Designing a nanobody against a VRR-NUC domain-containing protein

The target, a VRR-NUC domain-containing protein from Nocardiaceae, or possibly one domain of it: MTKANVENGVYRLIALHLRRKYPDVMFHFDLSGVHNPSRYSRGLYAELNGTRGWPDLHIAARSHPLFGSFIGLYIEIKADGTTIRKRDGSLVADPHIREQAEVIKRLNATGHYAAFGVGYQSCKQLIDAYLTGSAKEIVEF

The starting nanobody: QVQLQESGGGLVQAGGSLRLSCAVSGIIFLIYEMYWYRQAPGKQRELVAIIMPVGLTEYADSAKGRFTISRDNTKNTVYLQMDNLKPEDTAVYYCNANQYGDRYWGQGTQVTVSS

Here is the predicted structure of the unmutated complex.
């Protein structure tokens, strides 16, 4: 199973969760950059969407006041098992991840909450905290 | 102006406990991952623990089962509870805020564990 196929499964689970728990919350998955089969369509996409590394998911809602003061949520979704950080905490060398991280930091600087989400449970936890103000610590032994 | 202020270090006997705190100001705390590092004299700085904005944690092997990282997002503070301390835990402990490579460091707090 490819990483793209695993990520699509995560997208479907997130969309289901959003529709079931947050039926009035607007969201959008931007997958057009990876599904342009023609040279013309890829050219137009690049012309119109000049920022490379734009996150997969946008939740067009303000954060719950107990979470913070953010005007939108962006998540760059990764398959379970994807490594974003080395053991020393530094960002992995993968140029796609670094490009995505730069977009995330720019979105955070403009009043949005933006982050990587690795796997469904991590994304769900972030979405729930953002929309309901409930933050959960994961206690490990 | 970004400030990370560690506190809670000191001298403790082996088997004892300490709780370190790091108060953070000048950044949007919720978008930063928080880290504890330590550095013993003559050694490289090493990762101890990580806590994500929404509470997911990771630990170095040397810290697992003895140390607990936590954060209070309402107080912009991260903690390191250190139990069953050993002489090899003696080091300067540093708090670090990290947004995907954009890092801020505290000044460090000394932890000394006597045998």
């Amino acid at each position: 199973m490819t990483k793209a196929n695993v990520e699509n499964g995560v997208y479907r689970l997130i969309a289901l969760h959003l529709r079931r728990k947050y039926p009035d919350v607007m969201f959008h998955f931007d997958l057009s950059g990876v599904h342009n089969p023609s040279r013309y369509s890829r050219g137009l996409y690049a012309e119109l969407n000049g920022t490379r590394g734009w996150p997969d998911l946008h939740i067009a809602a303000r954060s719950h006041p107990l979470f913070g003061s953010f005007i939108g949520l962006y998540i760059e979704i990764k398959a379970d098992g994807t490594t974003i950080r080395k053991r020393d905490g530094s960002l992995v060398a993968d140029p796609h991840i670094r490009e995505q991280a730069e977009v995330i930091k720019r979105l955070n600087a403009t009043g949005h909450y933006a982050a990587f989400g690795v796997g469904y449970q991590s994304c769900k936890q972030l979405i729930d905290a953002y929309l309901t103000g409930s933050a959960k610590e994961i206690v490990e032994f | 102006q970004v400030q990370l202020q560690e506190s809670g270090g000191g001298l403790v006997q082996a088997g004892g406990s300490l709780r370190l705190s790091c108060a953070v100001s000048g950044i949007i705390f919720l978008i930063y991952e928080m880290y504890w590092y330590r550095q013993a004299p003559g050694k490289q700085r090493e990762l101890v623990a990580i806590i994500m904005p929404v509470g997911l944690t990771e630990y170095a092997d040397s810290a697992k089962g003895r140390f607990t990282i936590s954060r209070d997002n309402t107080k912009n503070t991260v903690y390191l509870q250190m139990d069953n301390l050993k002489p090899e835990d003696t080091a300067v402990y540093y708090c670090n805020a990290n947004q995907y490579g954009d890092r801020y460091w505290g000044q460090g707090t000394q932890v000394t564990v006597s045998s």

The site on the target includes loops carrying Phe67, Phe70 and Ile84 to Leu91, helices bearing Ala101 to Asn108 and Gln125, and strand residues Tyr113 and Phe116. Numbering runs sequentially along each chain, with no antibody scheme.

All structures and outcomes here come from computation, and no affinity is measured. Each variant is built on and compared with the incumbent, the best design so far. Substitutions are always in the binder.

Problem: What does G55M do in CDR2?

Solution: Predicted affinity is essentially unchanged, so the starting design stays. Gly55 has no steady contact, whereas methionine reaches the target's Glu137 and Ile138, to no evident benefit.

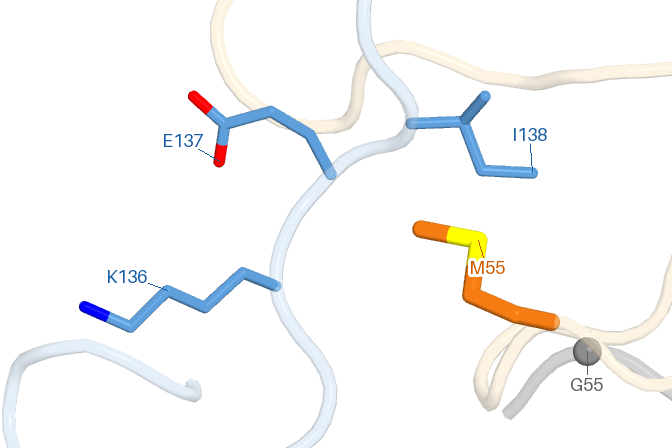
G55M beside target Lys136, Glu137 and Ile138, with the old side chain gray, the new one orange and the target blue. The close-ups each come from a single predicted structure, whose polar contacts are dashed; the description keeps to bonds found in a majority of the models.

Problem: How does Y35K+Y59W+Y100L+D102F, spanning all three CDRs, fare?

Solution: It brings a large predicted loss and cannot be placed reliably on the target. In the incumbent, Tyr100 lies against target Leu91, Ala101, Ile104 and Phe116, while Asp102 forms a salt bridge with target Lys105. Removing that ring and charge may matter, but no single substitution can be blamed.

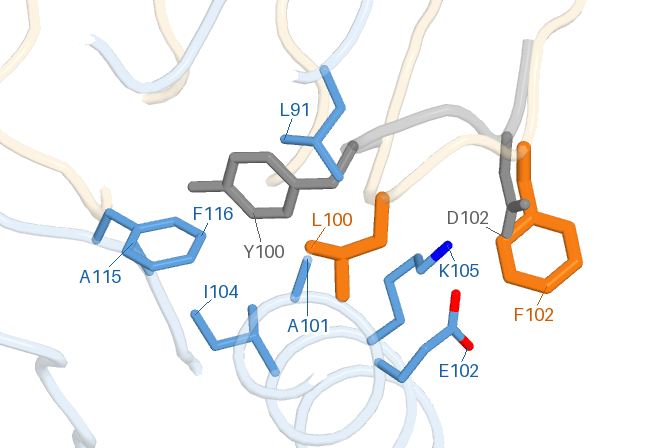
Y100L and D102F laid onto the incumbent's pose, near target Leu91, Ile104, Lys105 and Phe116.

Problem: What follows from L30F+Y59R+N98L+Y100P, also across the three CDRs?

Solution: Predicted affinity decreases sharply, with no dependable pose. Leucine cannot make Asn98's side-chain hydrogen bond to the target's Gly89 backbone, and proline both removes Tyr100's aromatic ring and constrains CDR3. Their individual effects are unresolved.

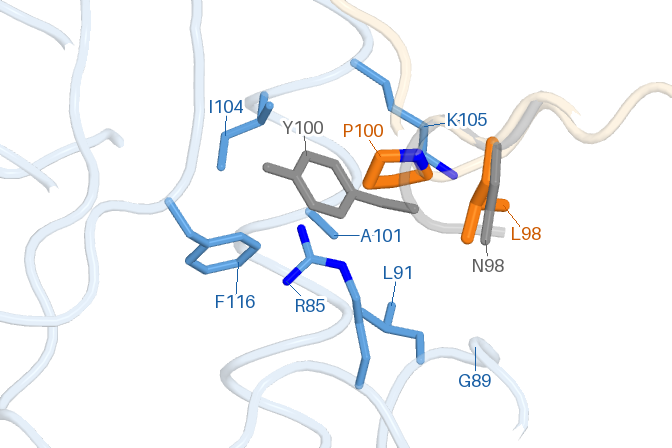
Y100P and N98L laid onto the incumbent's pose, near target Gly89, Leu91 and Phe116.

Problem: How does I31P+P53S+Y100I+D102F, with one change each in CDR1 and CDR2 and two in CDR3, compare?

Solution: The predicted loss is large and the binding mode uncertain. Besides altering Tyr100 and Asp102, it replaces Ile31, which rests on target Phe70, Asn108 and Tyr113. Moving a proline from CDR2 to CDR1 might also reshape both loops.

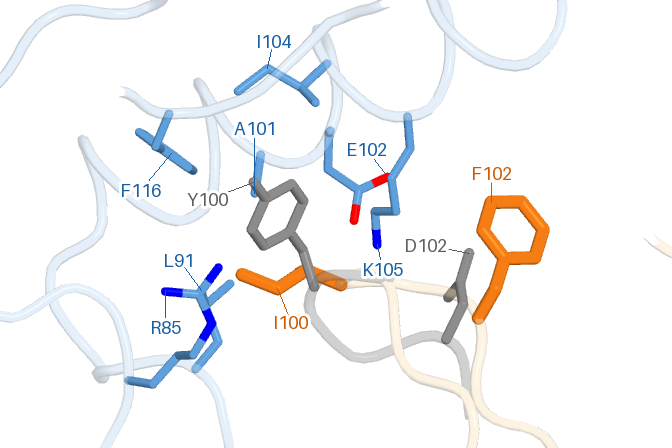
Y100I and D102F laid onto the incumbent's pose, near target Leu91, Ile104, Lys105 and Phe116.

Problem: What does L30M do in CDR1?

Solution: Predicted affinity increases, and this variant becomes the incumbent. Like leucine, Met30 sits against target Phe67 and Phe70 and makes a backbone hydrogen bond to Tyr113, but it also leans on that tyrosine. Its flexible, unbranched chain may fit this aromatic cluster better.

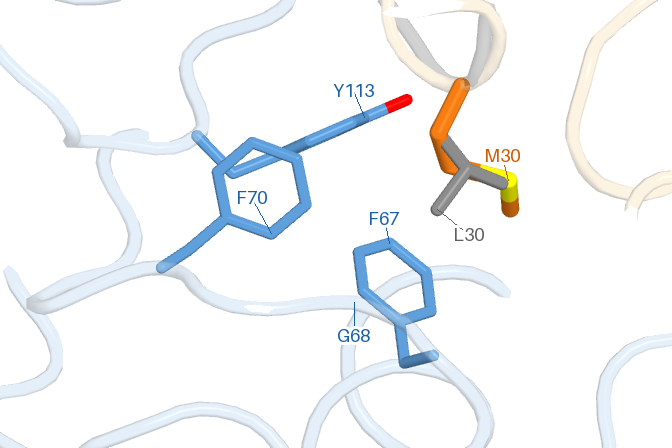
L30M among target Phe67, Phe70 and Tyr113.

Problem: What is the effect of Y100R in CDR3?

Solution: It causes a large predicted loss, leaving no trustworthy pose. The incumbent's Tyr100 nestles among target Ile84, Leu91, Ala101, Ile104 and Phe116 and hydrogen-bonds to the Phe116 backbone. This largely nonpolar pocket probably suits a flat ring much better than a buried charge.

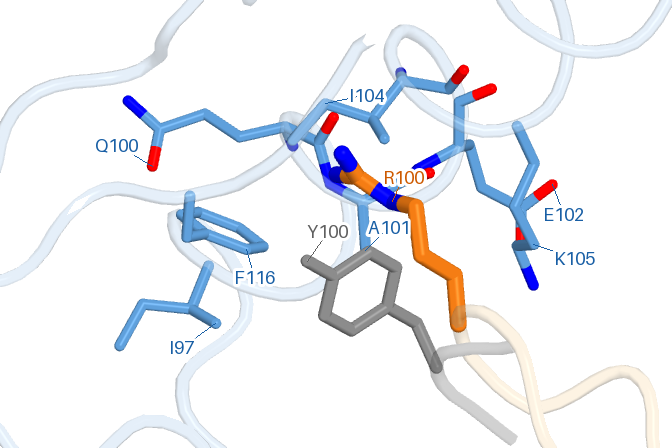
Y100R laid onto the incumbent's pose, near target Ala101, Ile104 and Phe116.

Problem: What happens with P53E in CDR2?

Solution: Predicted affinity decreases steeply, and the complex cannot be modelled with confidence. Pro53 only grazes target Tyr113, so lost contacts explain little. Proline may hold the loop in shape, or glutamate may be poorly accommodated here.

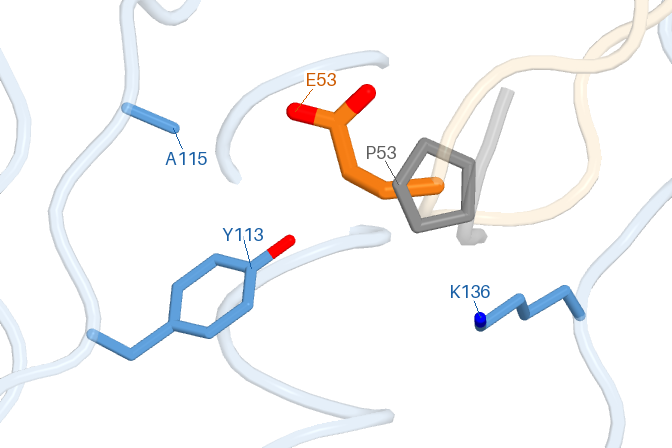
P53E near target Tyr113, Ala115 and Lys136.

Problem: How does Y35K+G55R+Q99M+Y100F, touching every CDR, perform?

Solution: A large predicted loss follows, without a reliable pose. Phenylalanine keeps Tyr100's ring but lacks its hydrogen-bonding hydroxyl, and methionine lacks the amide through which Gln99 bonds to target Asn108. With two positive charges added too, the hydroxyl's own worth stays unknown.

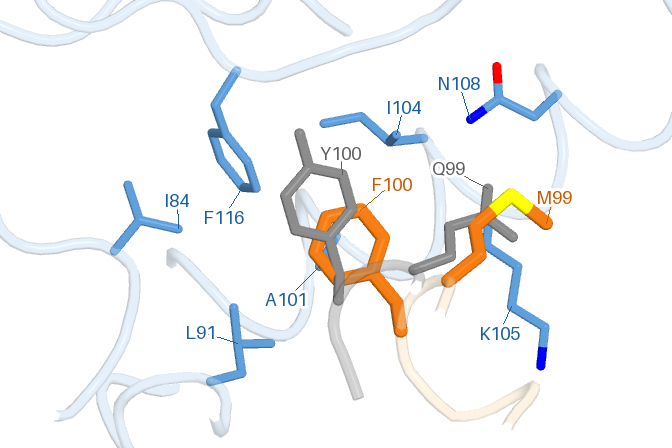
Y100F and Q99M near target Leu91, Lys105, Asn108 and Phe116.

Problem: What does Y59K do in CDR2?

Solution: Predicted affinity holds level, and the incumbent stays. Tyr59 has no steady partner here, while lysine touches target Phe141 and hydrogen-bonds to its backbone. The binder also gains packing on target Arg85 and Gln125, but Glu58 loses its salt bridge to Arg85, so the changes may cancel.

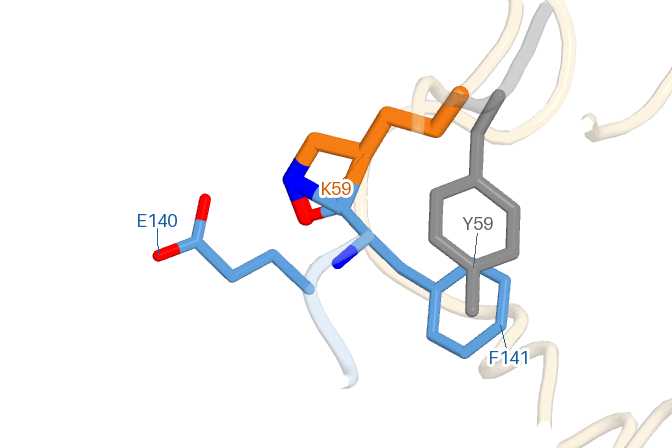
Y59K beside target Glu140 and Phe141.

Problem: How does L56N in CDR2 compare?

Solution: It gives a predicted gain and joins L30M in the incumbent. Leu56 makes no lasting contact, whereas asparagine hydrogen-bonds to target Gln125, and the binder's Val54 settles against the same residue. A small polar side chain plausibly suits this edge of the interface.

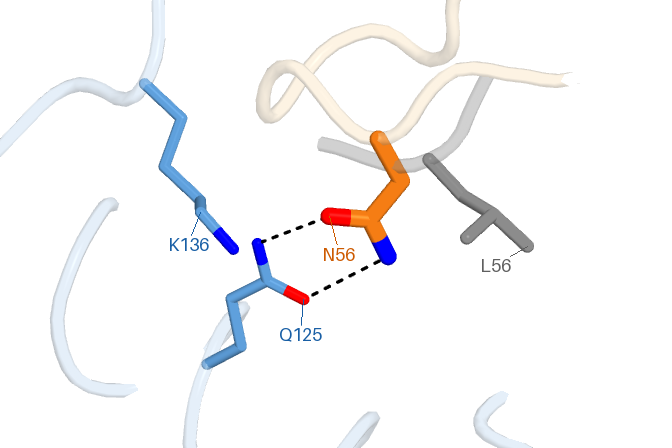
L56N near target Gln125 and Lys136.

Problem: What comes of V54L in CDR2?

Solution: Predicted affinity is about the same, and the incumbent is retained. Leucine keeps valine's contacts with target Gln125 and Leu126 and extends to Ala129. However, Asn56 loses its hydrogen bond to Gln125, perhaps offsetting the extra packing.

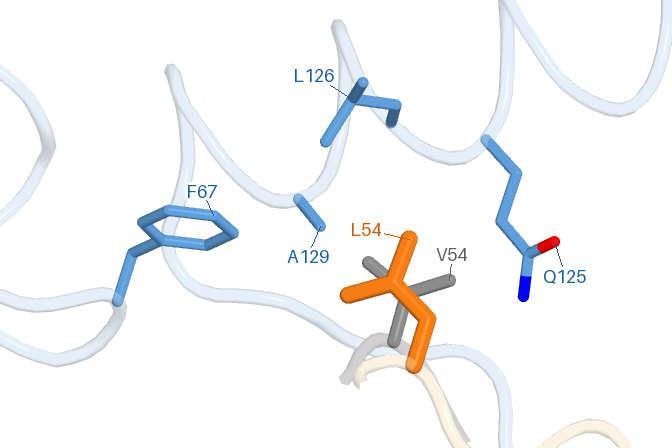
V54L near target Gln125, Leu126 and Ala129.

Problem: What does I28T do in CDR1?

Solution: There is no appreciable predicted change, so the incumbent stands. Both residues rest on target Phe70, suggesting that the smaller, more polar threonine is enough for this contact.

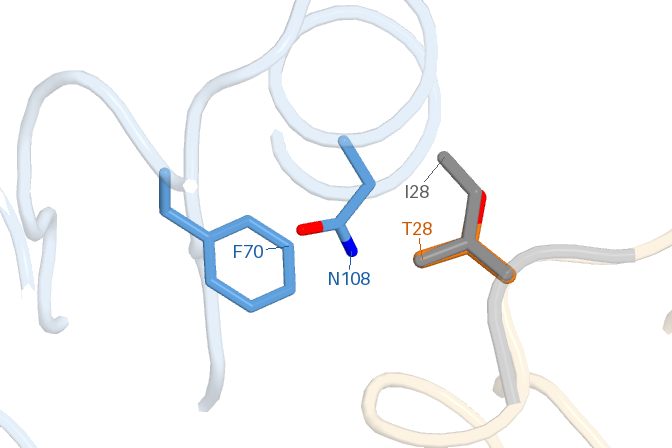
I28T beside target Phe70 and Asn108.

Problem: How does P53N+G55Y+Y100E+D102Y, split between CDR2 and CDR3, fare?

Solution: Predicted affinity decreases greatly, and no convincing pose emerges. Glutamate would bring charge to Tyr100's nonpolar pocket, and tyrosine cannot replace Asp102's salt bridge to target Lys105. Pro53 is also gone, so several causes are possible.

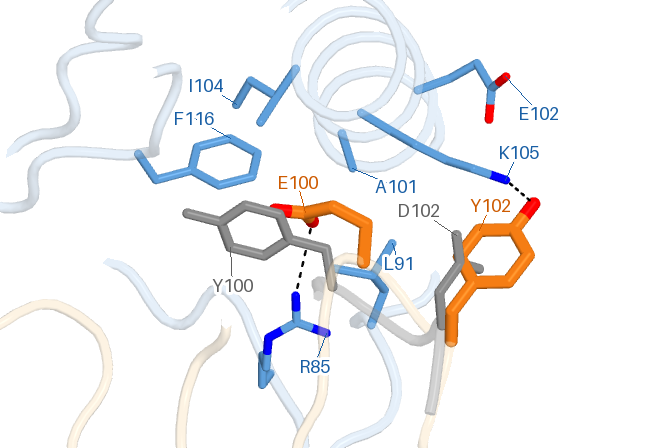
Y100E and D102Y near target Leu91, Ile104, Lys105 and Phe116.

Problem: What happens when M30L restores leucine in CDR1?

Solution: The result is a predicted loss, so Met30 stays. This time leucine touches target Phe67, Phe70 and Tyr113 and keeps the backbone hydrogen bond, just as methionine does. The contacts therefore do not explain methionine's advantage, which may lie in finer details of fit.

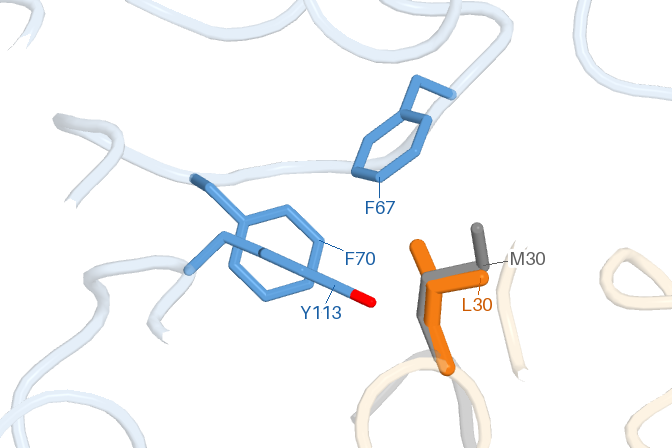
M30L among target Phe67, Phe70 and Tyr113.

Problem: What is the effect of Q99Y in CDR3?

Solution: Predicted affinity decreases markedly. Tyrosine preserves glutamine's contact with target Lys105 and a hydrogen bond to Asn108, and adds packing on Asn108, while the binder's Met30 slips off target Tyr113. The bulky ring may nudge the binder out of position, though these small shifts hardly account for so large a loss.

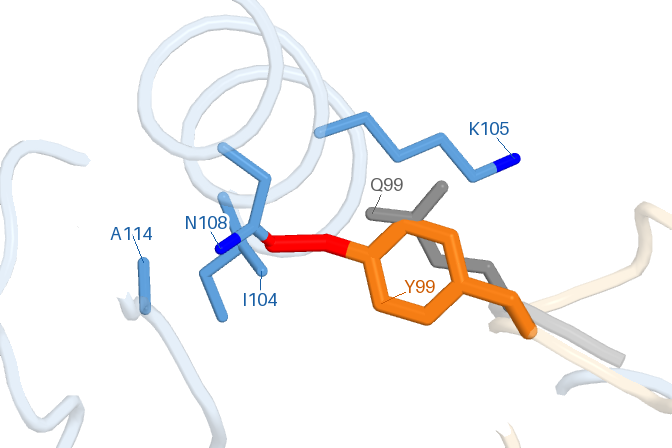
Q99Y near target Ile104, Lys105 and Asn108.

Problem: What follows from I28R+Y35Q+M52Y+Y100N, spread over the three CDRs?

Solution: It yields a large predicted loss. Asn100 hydrogen-bonds to target Arg85 but gives up Ile84, Ile104 and the bond to the Phe116 backbone. Arg28 and Gln35 only brush the target where their predecessors packed, and Tyr52, like methionine, just skims Arg85. The binder's Asn56 and Gln99 lose their hydrogen bonds too, suggesting a general loosening.

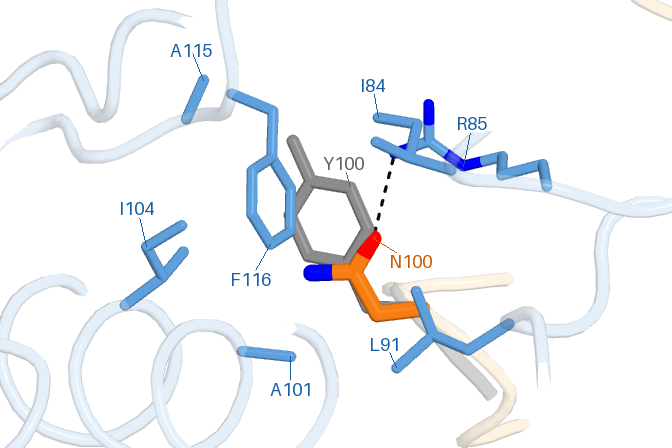
Y100N near target Ile84, Arg85, Leu91, Ile104 and Phe116.

Problem: How does I28T+M30R+M52E+V54L, split between CDR1 and CDR2, fare?

Solution: Predicted affinity increases, and all four substitutions enter the incumbent. Glu52 turns a glancing contact with target Arg85 into a salt bridge. Arg30 still lies on target Phe67 and Phe70, trading its Tyr113 contacts for a hydrogen bond to the Phe67 backbone. Thr28 and Leu54 keep their predecessors' partners, Tyr100 gains packing on target Lys105, and Asn56 loses its bond to Gln125. Since I28T and V54L are each neutral alone, M30R or M52E may be responsible, but neither is tested separately.

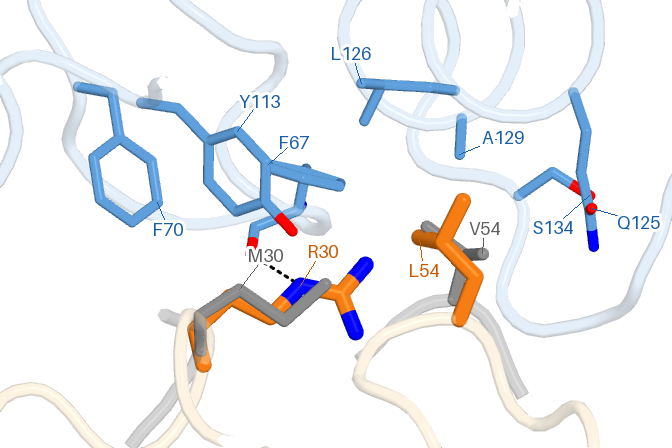
V54L and M30R near target Phe67, Phe70, Tyr113, Gln125 and Leu126.

Problem: How does I50Q+P53S+Y100R+G101S, split between CDR2 and CDR3, compare?

Solution: A large predicted loss results, with the pose left in doubt. Y100R alone is similarly damaging in an earlier variant and could suffice here. Replacing Pro53, Gly101, or Ile50, which lies against target Arg85, may add to the effect.

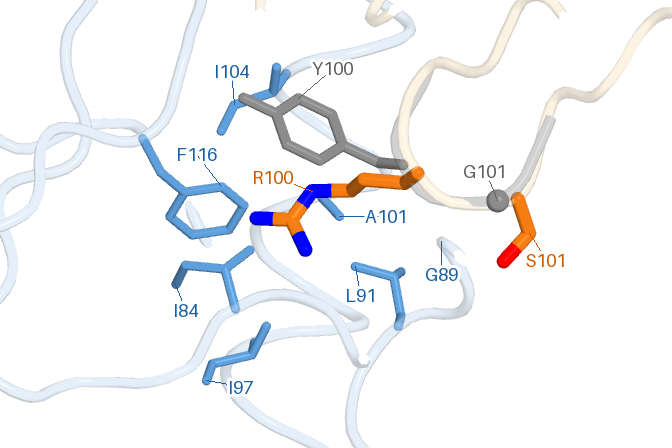
Y100R and G101S laid onto the incumbent's pose, near target Gly89, Leu91, Ile104 and Phe116.

The best design overall carries I28T+L30R+M52E+V54L+L56N relative to the start, with a large predicted gain and a confidently modelled interface.

Its sequence: QVQLQESGGGLVQAGGSLRLSCAVSGITFRIYEMYWYRQAPGKQRELVAIIEPLGNTEYADSAKGRFTISRDNTKNTVYLQMDNLKPEDTAVYYCNANQYGDRYWGQGTQVTVSS

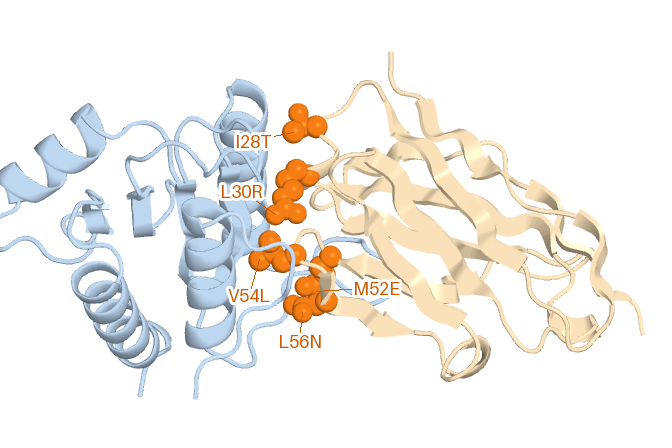
The final complex, with the target pale blue, the binder pale orange and the side chains that differ from the start as orange spheres.

The predictions favor keeping the binder's Tyr100 in the pocket formed by target Ile84, Leu91, Ala101, Ile104 and Phe116, where it supplies both a ring and a hydrogen bond. Every variant replacing it fares far worse, although only arginine is tested alone. Beside it, the favored design retains Gln99 for target Asn108 and the acidic Asp102 for target Lys105.

Target Arg85 is met by three acidic binder residues, Glu33, Glu52 and Glu58, while Tyr37, Asn98 and Arg103 hydrogen-bond to the target backbone at Asp88 and Gly89. The target's aromatic patch around Phe67 and Phe70 takes the nonpolar Ile31 and appears to prefer a long, flexible side chain at binder position 30: methionine, or arginine within the best combination. Near target Gln125, the predictions favor asparagine over leucine at binder position 56, though its hydrogen bond does not persist.

Positions 28, 54, 55 and 59 tolerate the single substitutions tried, without predicted benefit. The changes to avoid are replacing Tyr100, putting tyrosine at position 99, and exchanging Pro53 for glutamate.